Scientist: The target is a DUF2796 domain-containing protein from Methylibium, and the binder is a 72-residue miniprotein.
Target sequence: MMTKRSVRRTAGVCLALGTALAHAHGTAHQHGVAKLDVAVESNRVTFELDTPLDNLIGIERAPRNDAERKRADAAVATLRDAAKLFGFDPAAQCRQQDVELTAPVLGLGAAAAPSEQGEHADLEGRFVFACADTARASQVDIGLFKAFPKLQQLDVQVAGPHGQSRQTLKRPANKLTLAK
Starting binder sequence: MELVQQYTDDEGYRYRLYHDAATDTYRLDVFAPGSDDDEPELVLRVQGRPGIGIPMTFLRLIRRAEAELAAQ

The two are predicted to dock like this:
């Protein structure tokens, strides 16, 4: 006498063990580490930086004194001069087009939603470069480590017409590959 | 909706970005490692507004999906 059993729910249990290792890639906020996303299009390269404020100014709160405010102001000025942070091959004819900075504890950019206010002491930056031909820019000179001594690592994603990649840059690396 | 980008990470998670051109909306579907290509196991779905182009929209949604997966 053979009894057929309906097999249900077995696939979900096996996948749980594998996904535990995958969750390590969605890392939490880490000192010395920033995220950099790079989108390459025919005539435009966009960088989006997401970093704890500690990496830039040594604190993770609003400045409380003049020394801290001066460090914050200097960091912001450095970020707004994006051409010194992202250097392209001259053949690509890239120029800085736009810089947008968001850091609620510094009073930069749009205010955080009320439900999110005070939850993060991060800076987000968007840096737009207009280029005549991004195919001429296979790599970018990165000035972030030189500009920000506390920054130790960039977790980079690059997306462009030829695919997507991830790279980890560790201090003192100064080259990011855009295309292989 | 139309599939406009896809990516498989080092751990085998597959990311598929869909775009509805009529509404200019984006959806990212994330599929479990090792699932069947024909019947992939959806483990996460996120939606997002257009970024400054499709490549940046894809990267931003991948970052959000990774953060949500890590929180589970």
Every structure and binding effect discussed here is computed from predicted models; none has been measured. The starting binder serves as the first template, and a candidate replaces it only if it is predicted to bind better. The first candidate carries Leu59Phe, on the binder's helix 1. How does it compare?

Colleague: It is predicted to weaken binding sharply, so the template stays. In the template, Leu59 packs against the target's Asp37, Val38, Gln157, Ala159 and Gln164. With Phe59 the model gives no reliable placement, so its new contacts can't be read. Both side chains are nonpolar, so the likelier problem is the size of the aromatic ring.

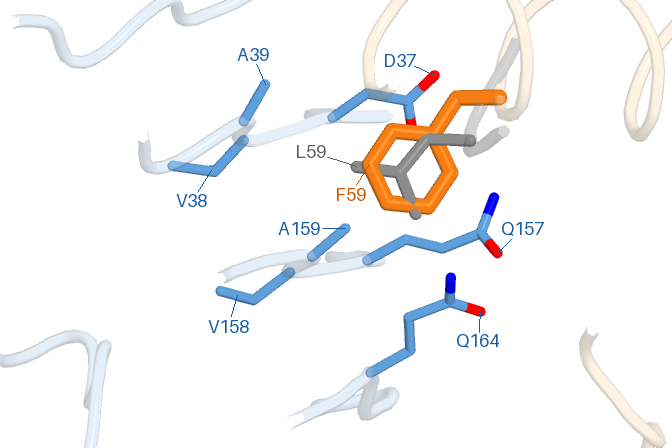
Close-up of Leu59Phe, with the old side chain in gray, the new one in orange and target residues, including Asp37, Gln157 and Ala159, in blue. Dashes in these pictures mark polar contacts in a single prediction; the text follows the consensus of the predictions, so the two can differ.

Scientist: What about a long, positively charged side chain at the same position, Leu59Lys?

Colleague: Predicted affinity falls a long way, and the template is kept. The binder settles on the target in a different pose, where Lys59 forms salt bridges with the target's Asp50 and Glu124. The packing that Leu59 had is gone. Two new charge pairs don't rescue the candidate, perhaps because this spot suits a nonpolar side chain better than a charged one.

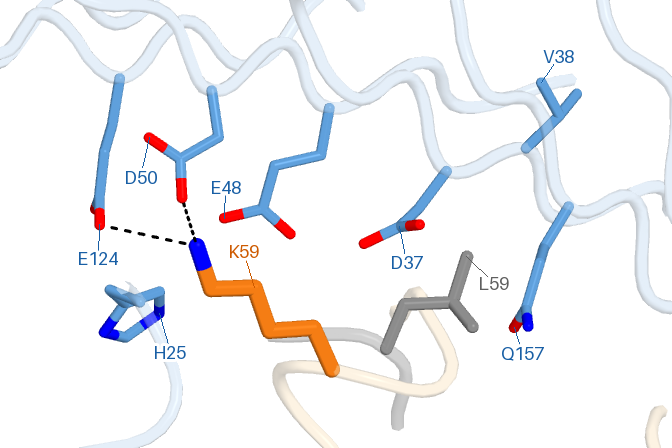
Close-up of Leu59Lys, with target residues including Asp37, Asp50, Glu124 and Gln157.

Scientist: Next along the helix is Arg60. The candidate is Arg60Glu, which reverses the charge.

Colleague: This one scores below the template in the predictions, so it is not carried forward. Arg60 makes a salt bridge with the target's Glu48, though it also lies near the target's Arg126, a like charge. Glu60 swaps those roles: it pairs with Arg126 and sits close to Glu48, which it should repel. The pose shifts too. My inference is that the new pair doesn't make up for losing the old one.

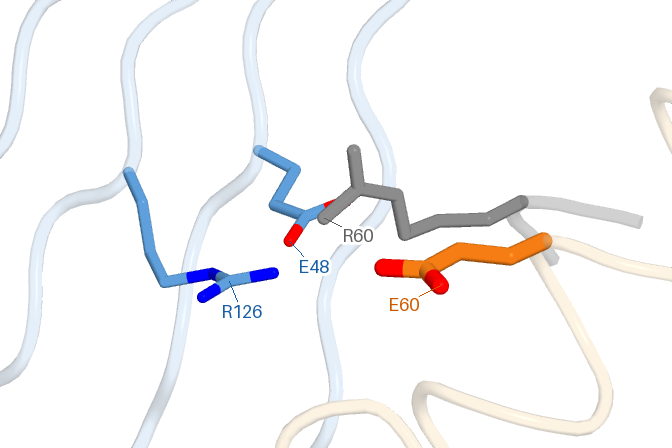
Close-up of Arg60Glu, with the target's Glu48 and Arg126.

Scientist: Then Arg63Gly, still on helix 1 and on the original template.

Colleague: Binding is predicted to weaken, and the template holds. Arg63 does a lot there: it packs on the target's Lys35, Asp37 and Gln157, forms a salt bridge with Asp37, and hydrogen-bonds to the backbone of Asp155. It does all this despite having the like charges of Lys35 and Arg166 nearby. Gly63 keeps only a faint contact with Lys35. The binder shifts, and Leu59 no longer packs on Val38. Glycine has no side chain to replace arginine's charge or reach, which probably accounts for the loss.

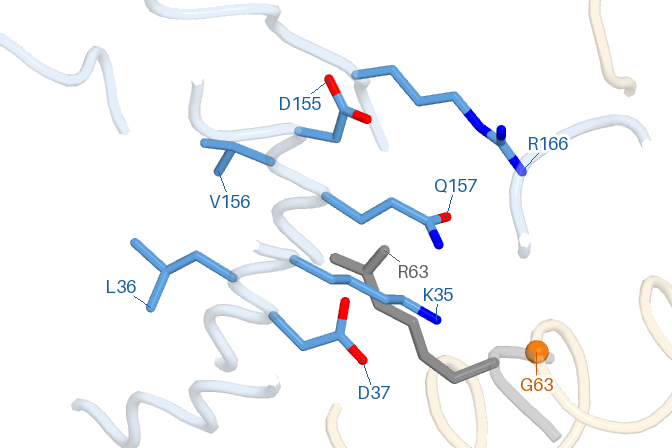
Close-up of Arg63Gly, with target residues including Lys35, Asp37, Asp155 and Gln157.

Scientist: Does a ring that can still hydrogen-bond change the picture? The candidate is Arg63His.

Colleague: Predicted affinity again drops below the template's, so Arg63 remains. His63 packs on the target's Asp37 and hydrogen-bonds to it, but the salt bridge and the contacts with Lys35, Asp155 and Gln157 disappear. Elsewhere, in a shifted pose, the binder's Tyr7 gains a hydrogen bond to the target's Arg166, while Leu59 loses Val38. Histidine is shorter than arginine and often uncharged, so it is plausibly a weaker partner for Asp37.

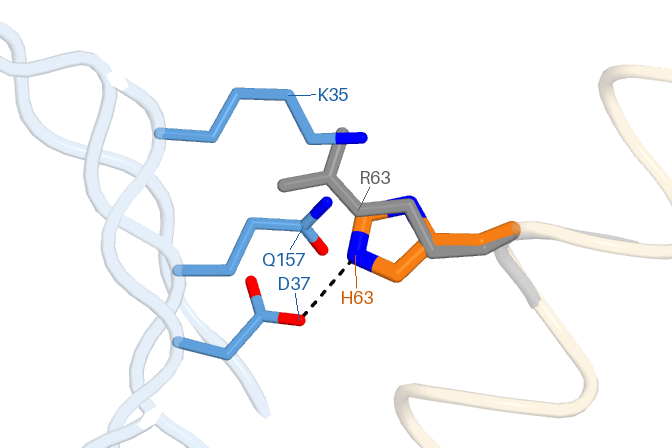
Close-up of Arg63His, the old binder laid onto the new pose, with the target's Lys35, Asp37 and Gln157.

Scientist: Back to position 60, with an aromatic side chain: Arg60Phe.

Colleague: The prediction is much weaker binding, and the template doesn't change. No trustworthy pose comes out for this candidate, so there is nothing to say about where Phe60 goes. What can be said is that phenylalanine carries no charge, so it cannot form the salt bridge that Arg60 makes with the target's Glu48. That may be part of the cost.

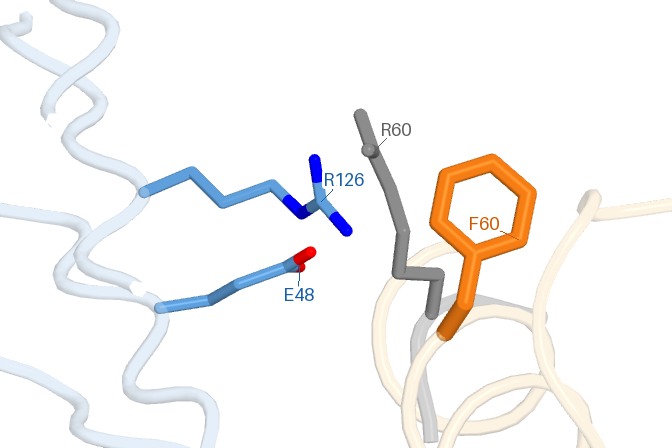
Close-up of Arg60Phe, with the target's Glu48 and Arg126.

Scientist: And Leu59Tyr, which brings a ring and a hydroxyl group to position 59?

Colleague: It lands far below the template in predicted binding and is dropped. The binder takes up a different pose. Tyr59 packs on the target's Gln157 and Gln164 and hydrogen-bonds to Gln157, but the packing on Asp37, Val38 and Ala159 is lost. As with phenylalanine, a bulky ring seems a poor substitute for leucine here, even with a polar group that finds a partner.

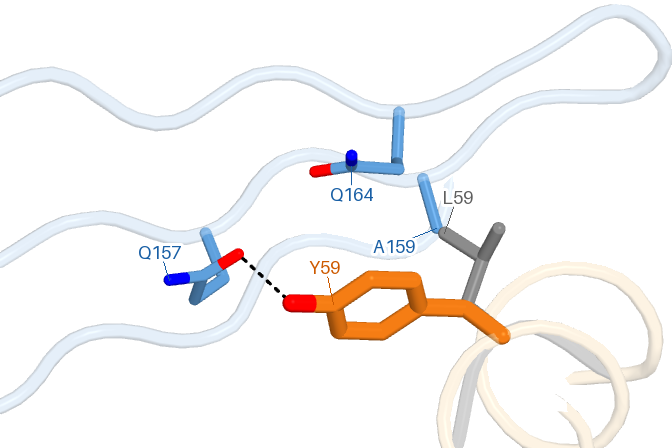
Close-up of Leu59Tyr, the old binder laid onto the new pose, with the target's Gln157, Ala159 and Gln164.

Scientist: Arg60Ile puts a branched, nonpolar side chain at position 60. What does that do?

Colleague: Binding is predicted to be weaker than the template's, so Arg60 stays. Ile60 has only a marginal contact with the target's Glu48, where Arg60 had a salt bridge, and the pose moves somewhat. An uncharged, nonpolar side chain has little to offer a glutamate, which fits the loss.

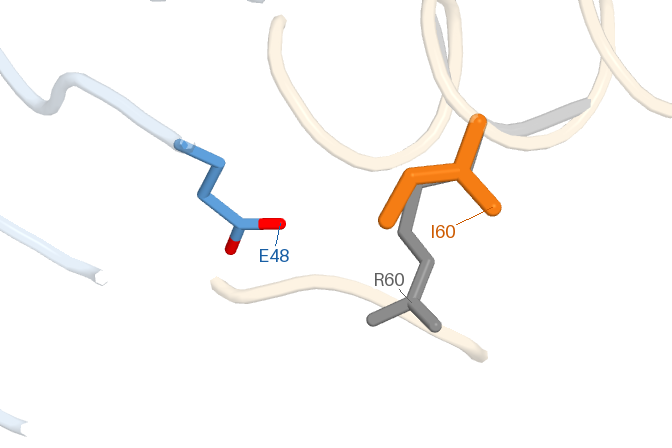
Close-up of Arg60Ile, the old binder laid onto the new pose, with the target's Glu48.

Scientist: The next candidate places a proline in the helix: Leu59Pro.

Colleague: Predicted affinity falls heavily, and the template survives. Pro59 still packs on the target's Asp37, Gln157 and Ala159, and its backbone hydrogen-bonds to Gln157. Contacts with Val38 and Gln164 are missing, and the binder shifts. So much contact remains that the missing pieces alone hardly explain so large a drop. Proline tends to disturb a helix when placed inside one, and that may be the larger problem.

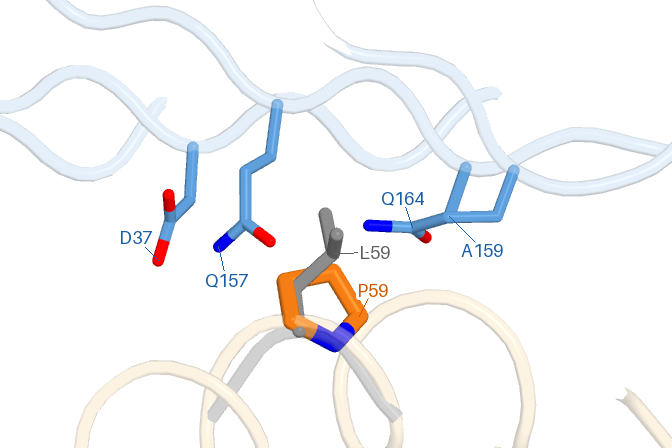
Close-up of Leu59Pro, the old binder laid onto the new pose, with the target's Asp37, Gln157, Ala159 and Gln164.

Scientist: Arg60Met is next, with a long, flexible and uncharged side chain.

Colleague: It is predicted to weaken binding by a wide margin, so the template is unchanged. Met60 only grazes the target's Glu48, the pose shifts, and Leu59 gives up its packing on Val38. The lost charge pair is again a reasonable suspect. The contacts don't show clearly why methionine should fare worse than isoleucine did.

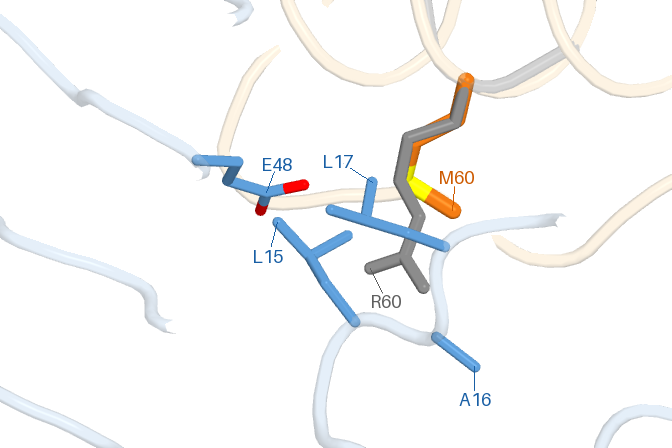
Close-up of Arg60Met, the old binder laid onto the new pose, with target residues including Leu15, Leu17 and Glu48.

Scientist: Ile62 hasn't come up yet. It is also on helix 1, and the candidate is Ile62Asp.

Colleague: That scores below the template in the predictions and isn't adopted. Ile62 sits at the margin, with slight contacts to the target's Gln157, Gln164 and Arg166. Asp62 keeps faint contacts with Gln157 and Arg166 but forms no salt bridge with that arginine. The pose shifts, and Leu59 stops packing on Gln164. That knock-on loss may matter more than anything Asp62 does itself, though the contacts leave this open.

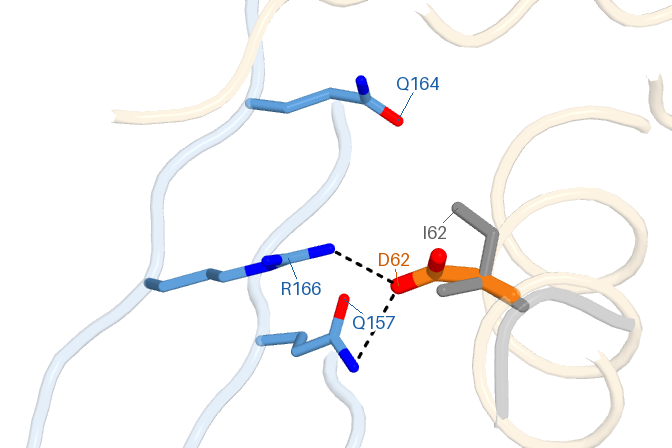
Close-up of Ile62Asp, with the target's Gln157, Gln164 and Arg166.

Scientist: Position 63 again, this time with a small polar side chain: Arg63Asn.

Colleague: Predicted binding weakens, and the template keeps its arginine. Asn63 hydrogen-bonds to the target's Lys35, Asp37 and Gln157, so it is far from idle. It has no charge, though, so the salt bridge with Asp37 goes, as does the hydrogen bond to the backbone of Asp155. Neutral hydrogen bonds apparently don't replace what the charged, longer arginine provides.

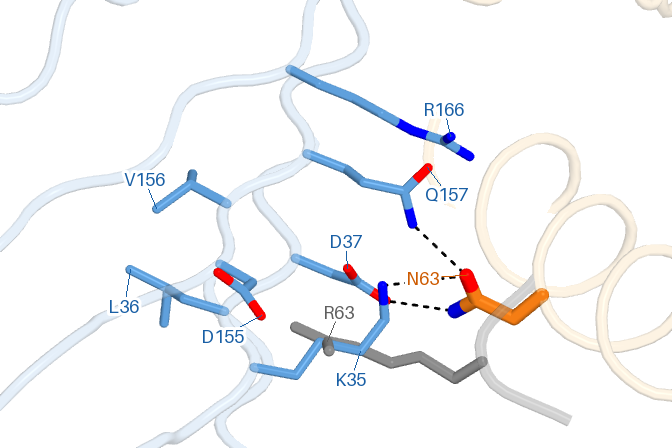
Close-up of Arg63Asn, with target residues including Lys35, Asp37, Asp155 and Gln157.

Scientist: Now Pro55Leu, near the start of helix 1, on the same template.

Colleague: This candidate is predicted to strengthen binding and becomes the new template. Pro55 packs on the target's Ala39, Glu41 and Ala159, whereas Leu55 packs on Ala159 alone, so direct contact actually shrinks. In the shifted pose, however, the backbone of Leu59 gains a hydrogen bond to the target's Gln157. That bond may be where the benefit lies, since the contacts at position 55 itself don't explain it.

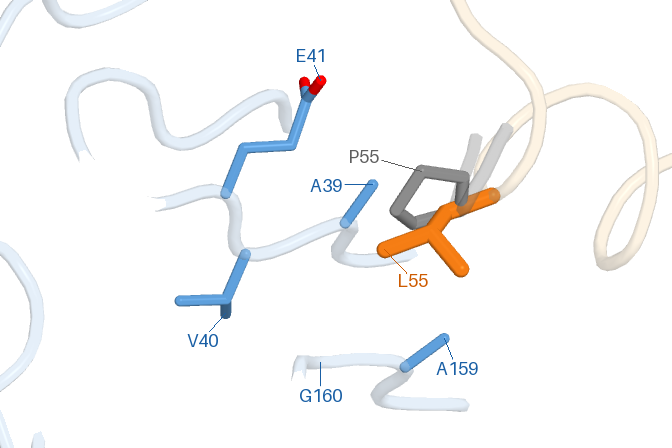
Close-up of Pro55Leu, with target residues including Ala39, Glu41 and Ala159.

Scientist: With Leu55 in place, the next candidate adds Arg45Asp, on the binder's strand 4.

Colleague: Predicted affinity rises again, and this candidate takes over as the template. Neither Arg45 nor Asp45 has a lasting contact with the target, so any effect is indirect. In the shifted pose, the binder's Asp9 gains a salt bridge with the target's Arg166, and the backbone of Gly51 hydrogen-bonds to Arg126. Arg63 is also no longer close to the like charge of Arg166. Exchanging a positive charge for a negative one may suit a target surface with these arginines, but that is only an inference.

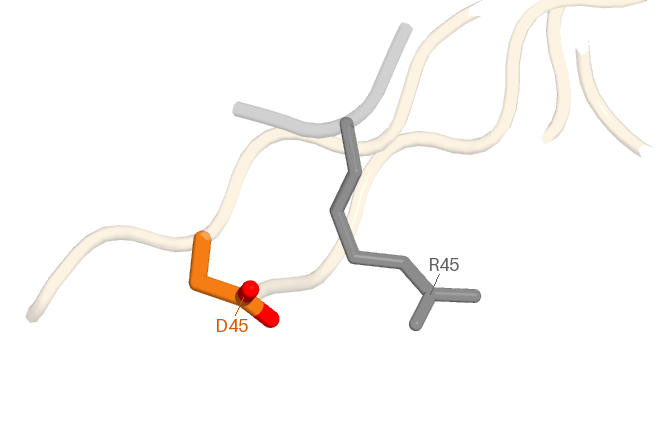
Close-up of Arg45Asp, the old binder laid onto the new pose, with no target residue close enough to be drawn.

Scientist: The template now has Leu55 and Asp45. What does Leu55Met do to it?

Colleague: It is predicted to bind less well than the template, so Leu55 stays. Met55 touches more of the target, packing on Ala39, Ala159 and Gly160 where Leu55 packs on Ala159 only. But the pose shifts and the Leu59 backbone loses its hydrogen bond to Gln157. That bond appeared with Leu55 and goes with Met55, which makes it a plausible reason for the difference.

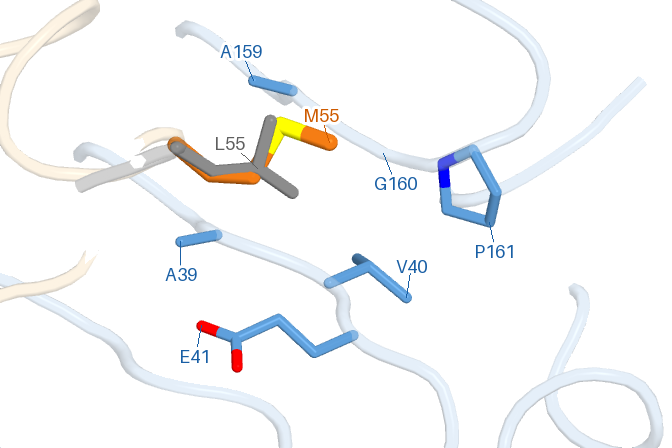
Close-up of Leu55Met, with target residues including Ala39, Ala159 and Gly160.

Scientist: And Asp29Glu, on strand 3?

Colleague: Predicted binding is about level with the template's, so the mutation isn't taken up. Neither Asp29 nor Glu29 makes a steady contact with the target. The pose moves a little, but the charge is the same and the side chain is only slightly longer, so a small effect is unsurprising.

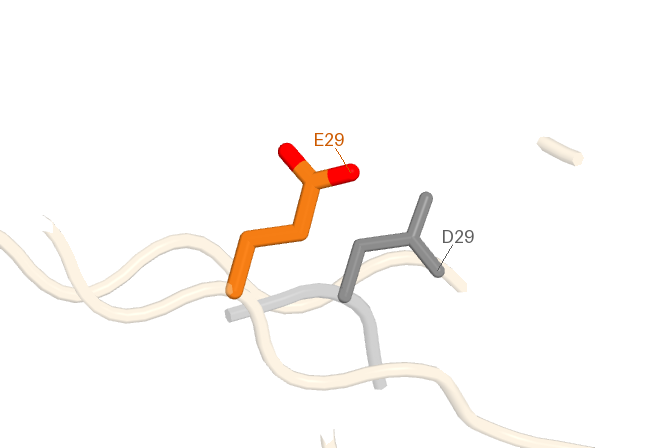
Close-up of Asp29Glu, with no target residue close enough to be drawn.

Scientist: Asp24Asn, on the same strand, removes a negative charge. Does that register?

Colleague: Hardly: the candidate scores about the same as the template in the predictions, and Asp24 is retained. Neither side chain makes a steady contact with the target, and the pose shifts. Away from the interface, losing this charge appears to matter little.

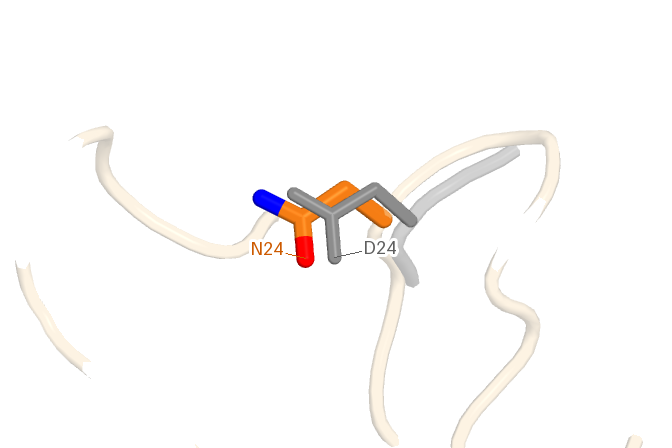
Close-up of Asp24Asn, with no target residue close enough to be drawn.

Scientist: Which design comes out on top overall?

Colleague: The template with Pro55Leu + Arg45Asp. It is predicted to bind far better than the starting binder, and its modelled interface is confident.
Final binder sequence: MELVQQYTDDEGYRYRLYHDAATDTYRLDVFAPGSDDDEPELVLDVQGRPGIGILMTFLRLIRRAEAELAAQ

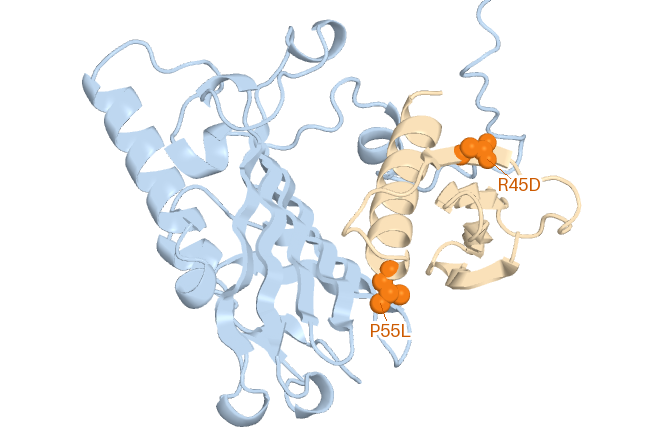
The whole final complex, with the target in pale blue, the binder in pale orange and the side chains that differ from the start as orange spheres.

Scientist: So what does this target want from a binder?

Colleague: The predictions favor a helix that combines a nonpolar contact with well-placed charges. Position 59 wants leucine, packed among the target's Asp37, Val38, Gln157, Ala159 and Gln164; aromatic rings, lysine and proline all cost a great deal there. Position 60 wants a positive charge to pair with Glu48, and neither glutamate nor any of the uncharged side chains tried is a match for arginine. Position 63 also wants arginine, for Asp37 and the backbone of Asp155; glycine, histidine and asparagine all fall short.

At position 55, leucine is favored over both proline and methionine, even though it touches less of the target, so counting contacts is a poor guide. Aspartate at position 62 is best avoided. Aspartate at position 45 helps without touching the target, for reasons that remain uncertain.

The final model also shows Met56 packing on Asp37, Ala39, Thr46 and Glu48, Tyr7 and Phe58 on Gln164, and Ile52 on Arg126. Binder acids pair with target arginines: Asp9 and Glu66 with Arg166, and Glu68 with Arg5. None of these residues was varied, so they are sensible to keep but unproven as requirements.